Tuning a nanobody against a ribosomal protein L7/L12 domain

A glutamate on a helix, with leucine and lysine neighbours, is the most distinctive residue of this site: a negative charge amid greasy and positive side chains. It belongs to our target, a bacterial ribosomal protein L7/L12 C-terminal domain-containing protein. The structures here are computed, so read every effect on binding as a prediction and not a measurement.

Target sequence: MVEKKIVDPKHYGLPPRTVLIKMGQKKFIIVIKRKSRIIMKDALMILKKAEIIKTKISGASVELEITAPICSKSIKFLKENGIKILKEIQD

Starting nanobody: QWQLVESGGGLVQAGGSLRLSCTASGFTVSTNIIGWYRQTAGNEREWVAFIAGGGYTDYADSVKGRFTISRDNAKNTVYLQMNSLKPEDTAVYYCAARNFARNRESWGQGTPVTVSS

Residues are numbered sequentially along each chain, without an antibody scheme. The glutamate is target E51, which at the start forms a salt bridge with binder R98 and a hydrogen bond with binder Y37. Each step is compared with the baseline, the best design so far, and its changes carry forward only if it scores above that baseline.

Q: What happens with I33P, in the binder's CDR1?

A: It scores below the baseline. Binder I33 rests against target L47 and N81, whereas the proline variant has no reliable placement. Proline shortens the side chain and restricts the backbone, and either could disturb this contact.

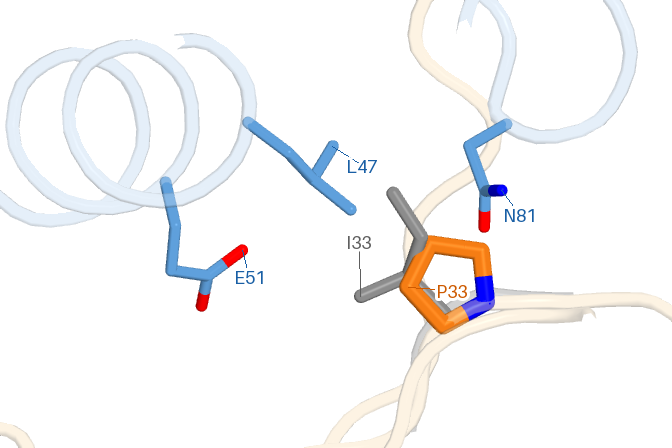
I33P beside target L47, E51 and N81, with the old side chain gray, the new one orange and target residues blue. These views use one predicted model apiece and draw its polar contacts as dashes; a bond that most other predictions lack is treated as absent in the text.

Q: How does R98W, in CDR3, fare?

A: This variant lands far below the baseline. Tryptophan cannot replace the arginine's salt bridge to target E51, and no dependable pose emerges. The missing charge pair is a likely cause.

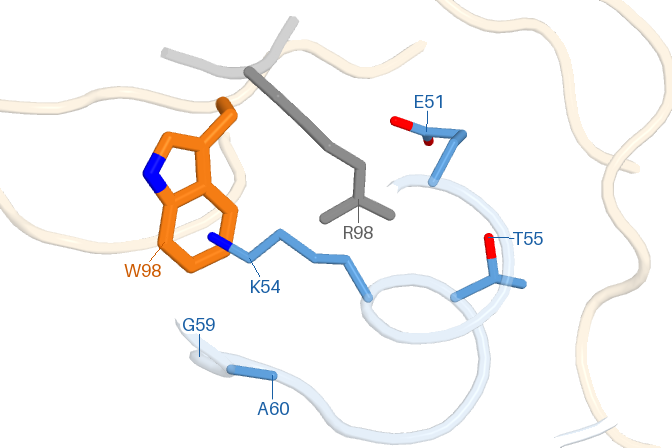
R98W overlaid on the earlier pose, near target E51, K54 and T55.

Q: And R98Y, a smaller ring at the same position?

A: It too scores far below, with its position on the target uncertain. Tyrosine can donate a hydrogen bond but is neutral, which strengthens the inference that target E51 favors a positive partner.

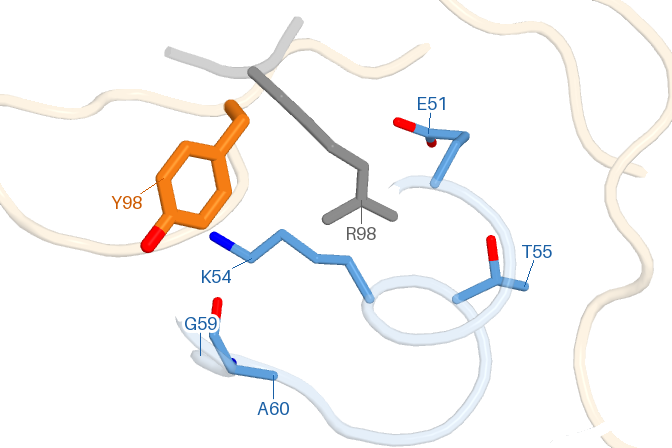
R98Y overlaid on the earlier pose, near target E51, K54 and T55.

Q: What does A52W do in CDR2?

A: The design drops below the baseline. Binder A52 sets its methyl group against target F77, and the much larger tryptophan yields no convincing fit. There may be little spare room here.

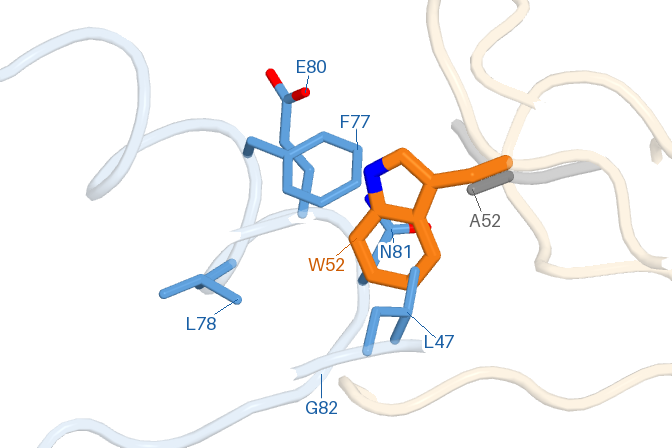
A52W overlaid on the earlier pose, with target L47, F77 and N81.

Q: Where does A101L, in CDR3, leave the design?

A: About level with the baseline, so alanine stays. It only grazes target G82, and leucine finds no lasting contact, suggesting that this side chain contributes little. Elsewhere, binder D58 loses its salt bridge to target K48 at no evident net cost.

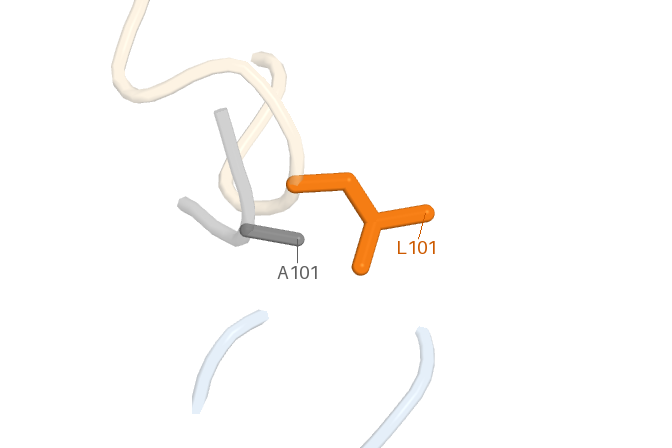
A101L, with the old binder overlaid on the new pose and no target residue near enough to draw.

Q: Suppose A52I in CDR2 comes with F100L in CDR3. What follows?

A: The pair scores below the baseline. Beforehand, binder A52 meets target F77, and binder F100 lies against target K54 and G82. Afterward, the pose is uncertain. Crowding at position 52 would agree with the tryptophan result, but the two changes cannot be separated.

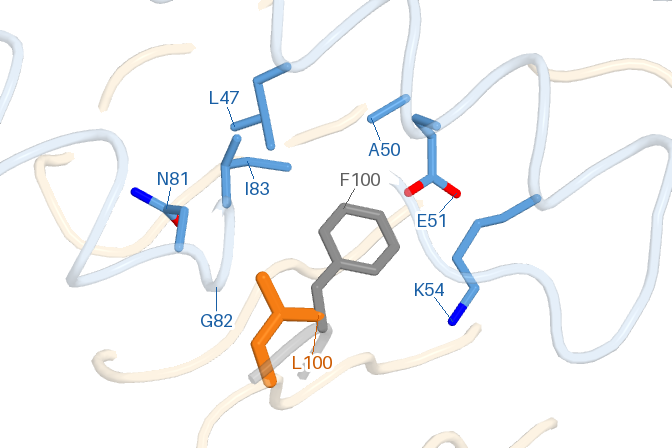
F100L overlaid on the earlier pose, near target K54, N81 and G82.

Q: What about F50L together with G53L, both in CDR2?

A: The result is below the baseline, without a trustworthy pose. Binder F50 spans target L47, K48 and E51, while binder G53 just brushes target F77 and N81. Leucine may cover the helix less well than the ring does, though either change could be responsible.

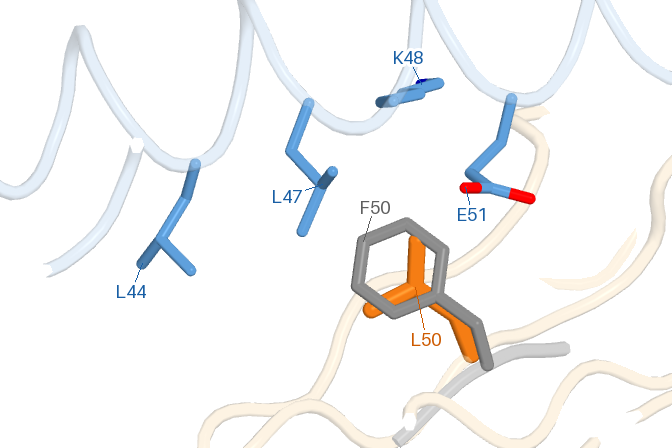
F50L with target L44, L47, K48 and E51.

Q: How does G53I do on its own?

A: It scores above the baseline and is carried forward. Where glycine hardly reached the target, isoleucine nestles against target E80 and N81, and its backbone hydrogen-bonds to N81. These additions seem to outweigh the loss of the salt bridge between binder D58 and target K48. Notice that polar residues also offer carbon surfaces for a hydrophobic side chain to lean on.

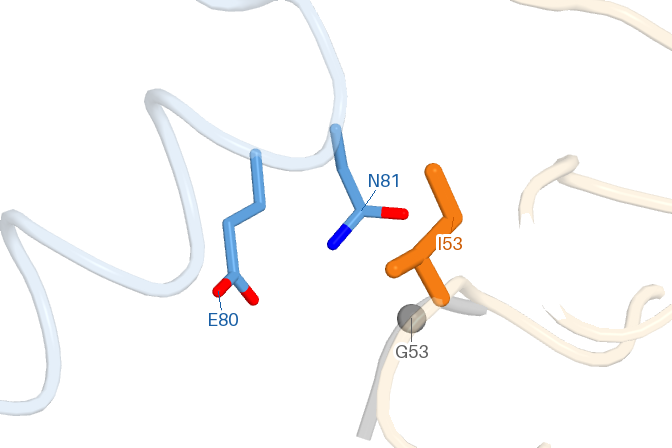
G53I with target E80 and N81.

Q: With I53 in place, what comes of A52L plus R98E?

A: They put the design far below the baseline, and no pose is well defined. Binder R98 had touched target K54 as well as pairing with target E51, so a glutamate there would set acid against acid. Leucine may also crowd target F77, and the share of each change is unknown.

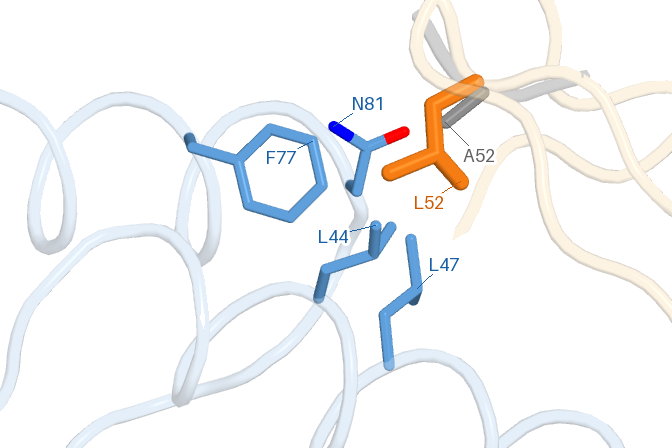
A52L overlaid on the earlier pose, with target L44, L47, F77 and N81.

Q: What is the effect of F100Q, in CDR3?

A: The variant rises above the baseline and replaces it. Phenylalanine contacted target K54, N81 and G82, while glutamine keeps only G82, so the contacts do not explain the gain. A flexible amide may simply suit these polar surroundings better.

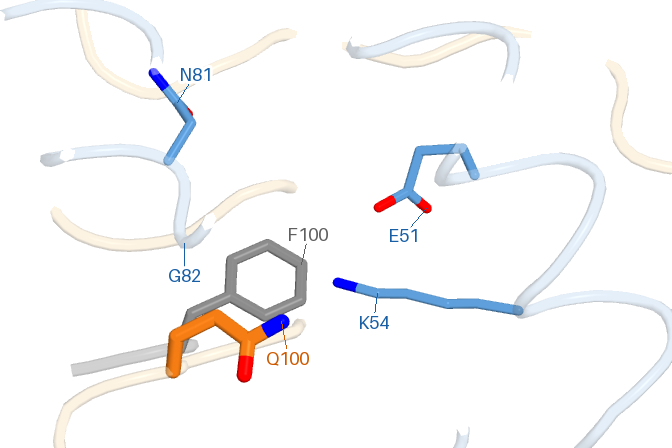
F100Q with target E51, K54, N81 and G82.

Q: The baseline now holds I53 and Q100. How do I53D and Q100F compare?

A: Together they score far below it and give no reliable pose. Aspartate replaces the isoleucine lying against target E80 and N81, and phenylalanine undoes the previous step beside target G82. Both could contribute.

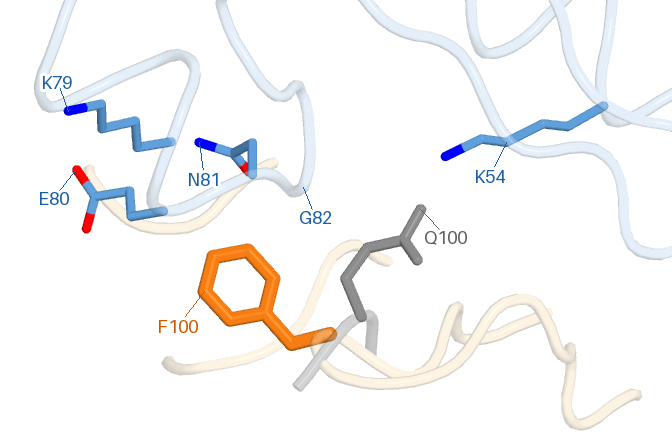
Q100F overlaid on the earlier pose, near target K54, N81 and G82.

Q: What does Y56P bring to CDR2?

A: It scores about even with the baseline and is not kept. Tyrosine touches target M40 and F77 and hydrogen-bonds to target K73, whereas proline sits against target L44 and F77. Binder R98 gains packing against target E51, and binder R45 loses contact with target T55. The exchanges appear to cancel.

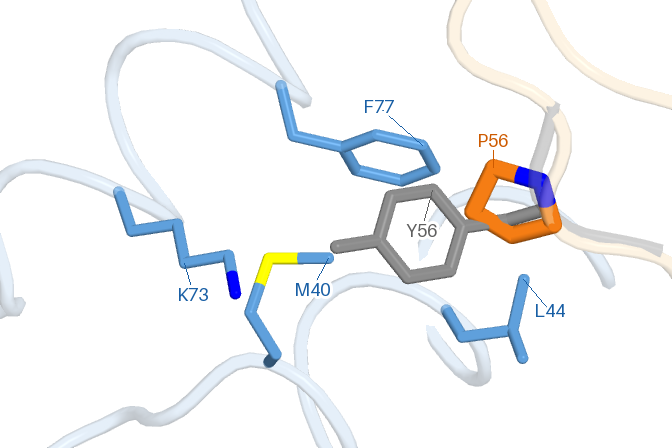
Y56P with target M40, L44, K73 and F77.

Q: How does the design respond to A52D?

A: It falls far below the baseline. The nanobody adopts a different pose, in which position 52 has left target F77 and only skims target K48. Burying a charge against an aromatic ring is costly, which may explain the shift. Taken with the bulkier variants, this suggests a spot for something small and nonpolar.

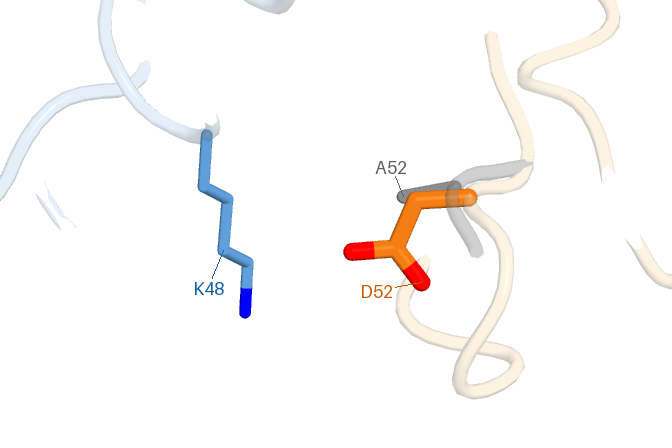
A52D near target K48, with the old binder overlaid on the new pose.

Q: What if F50H is combined with R98Y?

A: The combination scores far below the baseline and cannot be placed with confidence. It gives up both the phenyl ring covering target L44, L47, K48 and E51 and the salt bridge to E51. R98Y alone was very costly earlier, so we learn little about histidine itself.

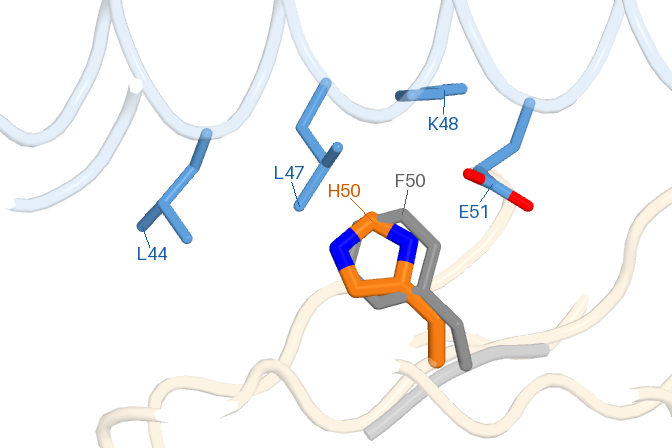
F50H with target L44, L47, K48 and E51.

Q: Where does T57V, in CDR2, come out?

A: Roughly level, and the baseline stands. Threonine and valine are similar in shape, and each makes only glancing contact with target L44. The hydroxyl group seems to matter little.

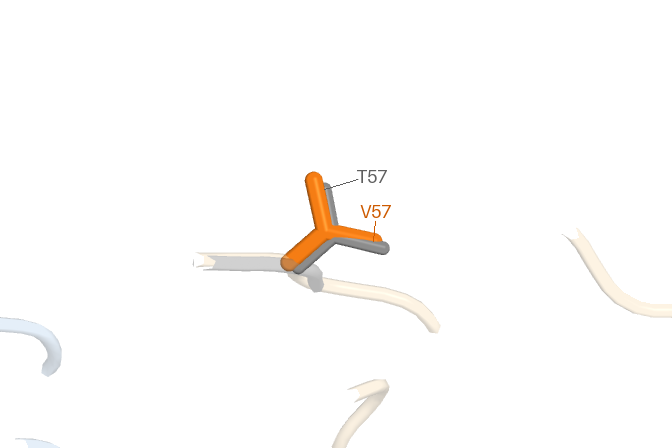
T57V, with no target residue near enough to draw.

Q: What does I53D do by itself?

A: It scores far below the baseline. Isoleucine's fit against target E80 and N81 gives way to an uncertain pose. Since binder Q100 is untouched, aspartate alone is enough for a large drop, plausibly through lost packing and repulsion from target E80.

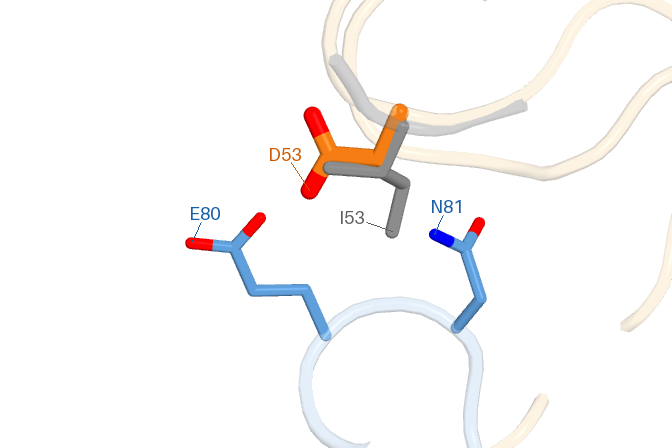
I53D with target E80 and N81.

Q: How does Y56P fare alongside a nearby CDR2 change, D58E?

A: This pair scores above the baseline, and both changes are kept. Proline again meets target L44 and F77. Glutamate, one carbon longer than aspartate, settles against target L44 and K48, which aspartate scarcely reached. Binder framework residues Y37 and W47 gain packing against target E51, while binder R45 loses target T55. Because Y56P alone was neutral, the gain points to D58E, although it may depend on having the proline nearby.

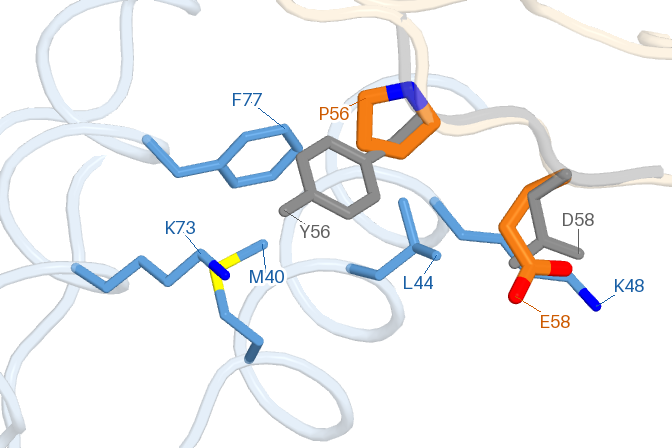
Y56P and D58E with target M40, L44, K48, K73 and F77.

Q: On this new baseline, what do I53D and Q100F do?

A: Once more they score far below, and this time there is a pose to inspect. Binder D53 keeps the backbone hydrogen bond to target N81 but loses isoleucine's packing and brings its charge close to target E80. Binder F100 touches target N81 and G82, as glutamine did, and binder R98 loses contact with target K54. This fits the repulsion proposed for I53D alone, though phenylalanine may add to the cost.

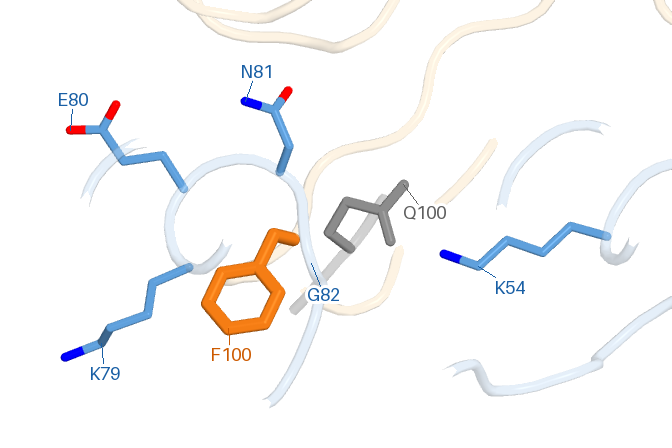
Q100F with target K54, E80, N81 and G82.

Q: What results from N103G, in CDR3?

A: It is about even with the baseline, so asparagine remains. Its light contact with target G59, A60 and S61 fades with glycine, which suggests that this position is peripheral.

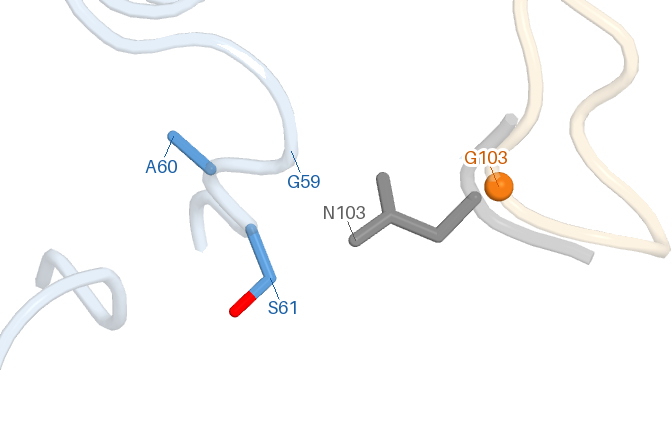
N103G with target G59, A60 and S61.

The best design of the series carries G53I, Y56P, D58E and F100Q. It scores far above the start, and its interface is predicted with confidence.

Its sequence: QWQLVESGGGLVQAGGSLRLSCTASGFTVSTNIIGWYRQTAGNEREWVAFIAIGGPTEYADSVKGRFTISRDNAKNTVYLQMNSLKPEDTAVYYCAARNQARNRESWGQGTPVTVSS

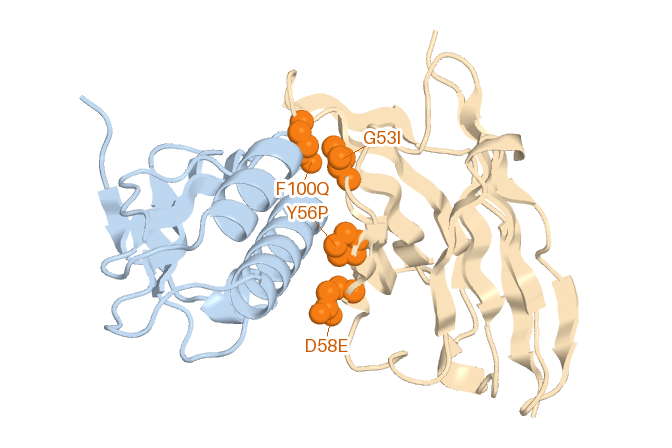
The whole final complex, with the target pale blue, the binder pale orange and side chains that differ from the start as orange spheres.

So what does this target want from a binder? The predictions favor arginine at binder position 98 to pair with target E51, a small nonpolar alanine at 52 against target F77, and isoleucine at 53 against target E80 and N81. They also favor glutamine over phenylalanine at 100, and proline at 56 together with glutamate at 58, covering target L44, K48 and F77.

Around these, the modelled interface uses hydrophobic binder I33 against target L47 and the aromatic binder residues Y37, W47 and F50 along the helix bearing E51. Binder E44 and D61 form salt bridges to target K56 and K48, respectively. The framework contacts are untested here, and F50 is changed only in pairs, so their individual worth is less certain.

The predictions argue against aromatic or acidic replacements for binder R98, bulk or negative charge at 52, aspartate at 53 and proline at 33. The changes tried at binder positions 57, 101 and 103, on the fringe of the interface, make little difference to predicted binding.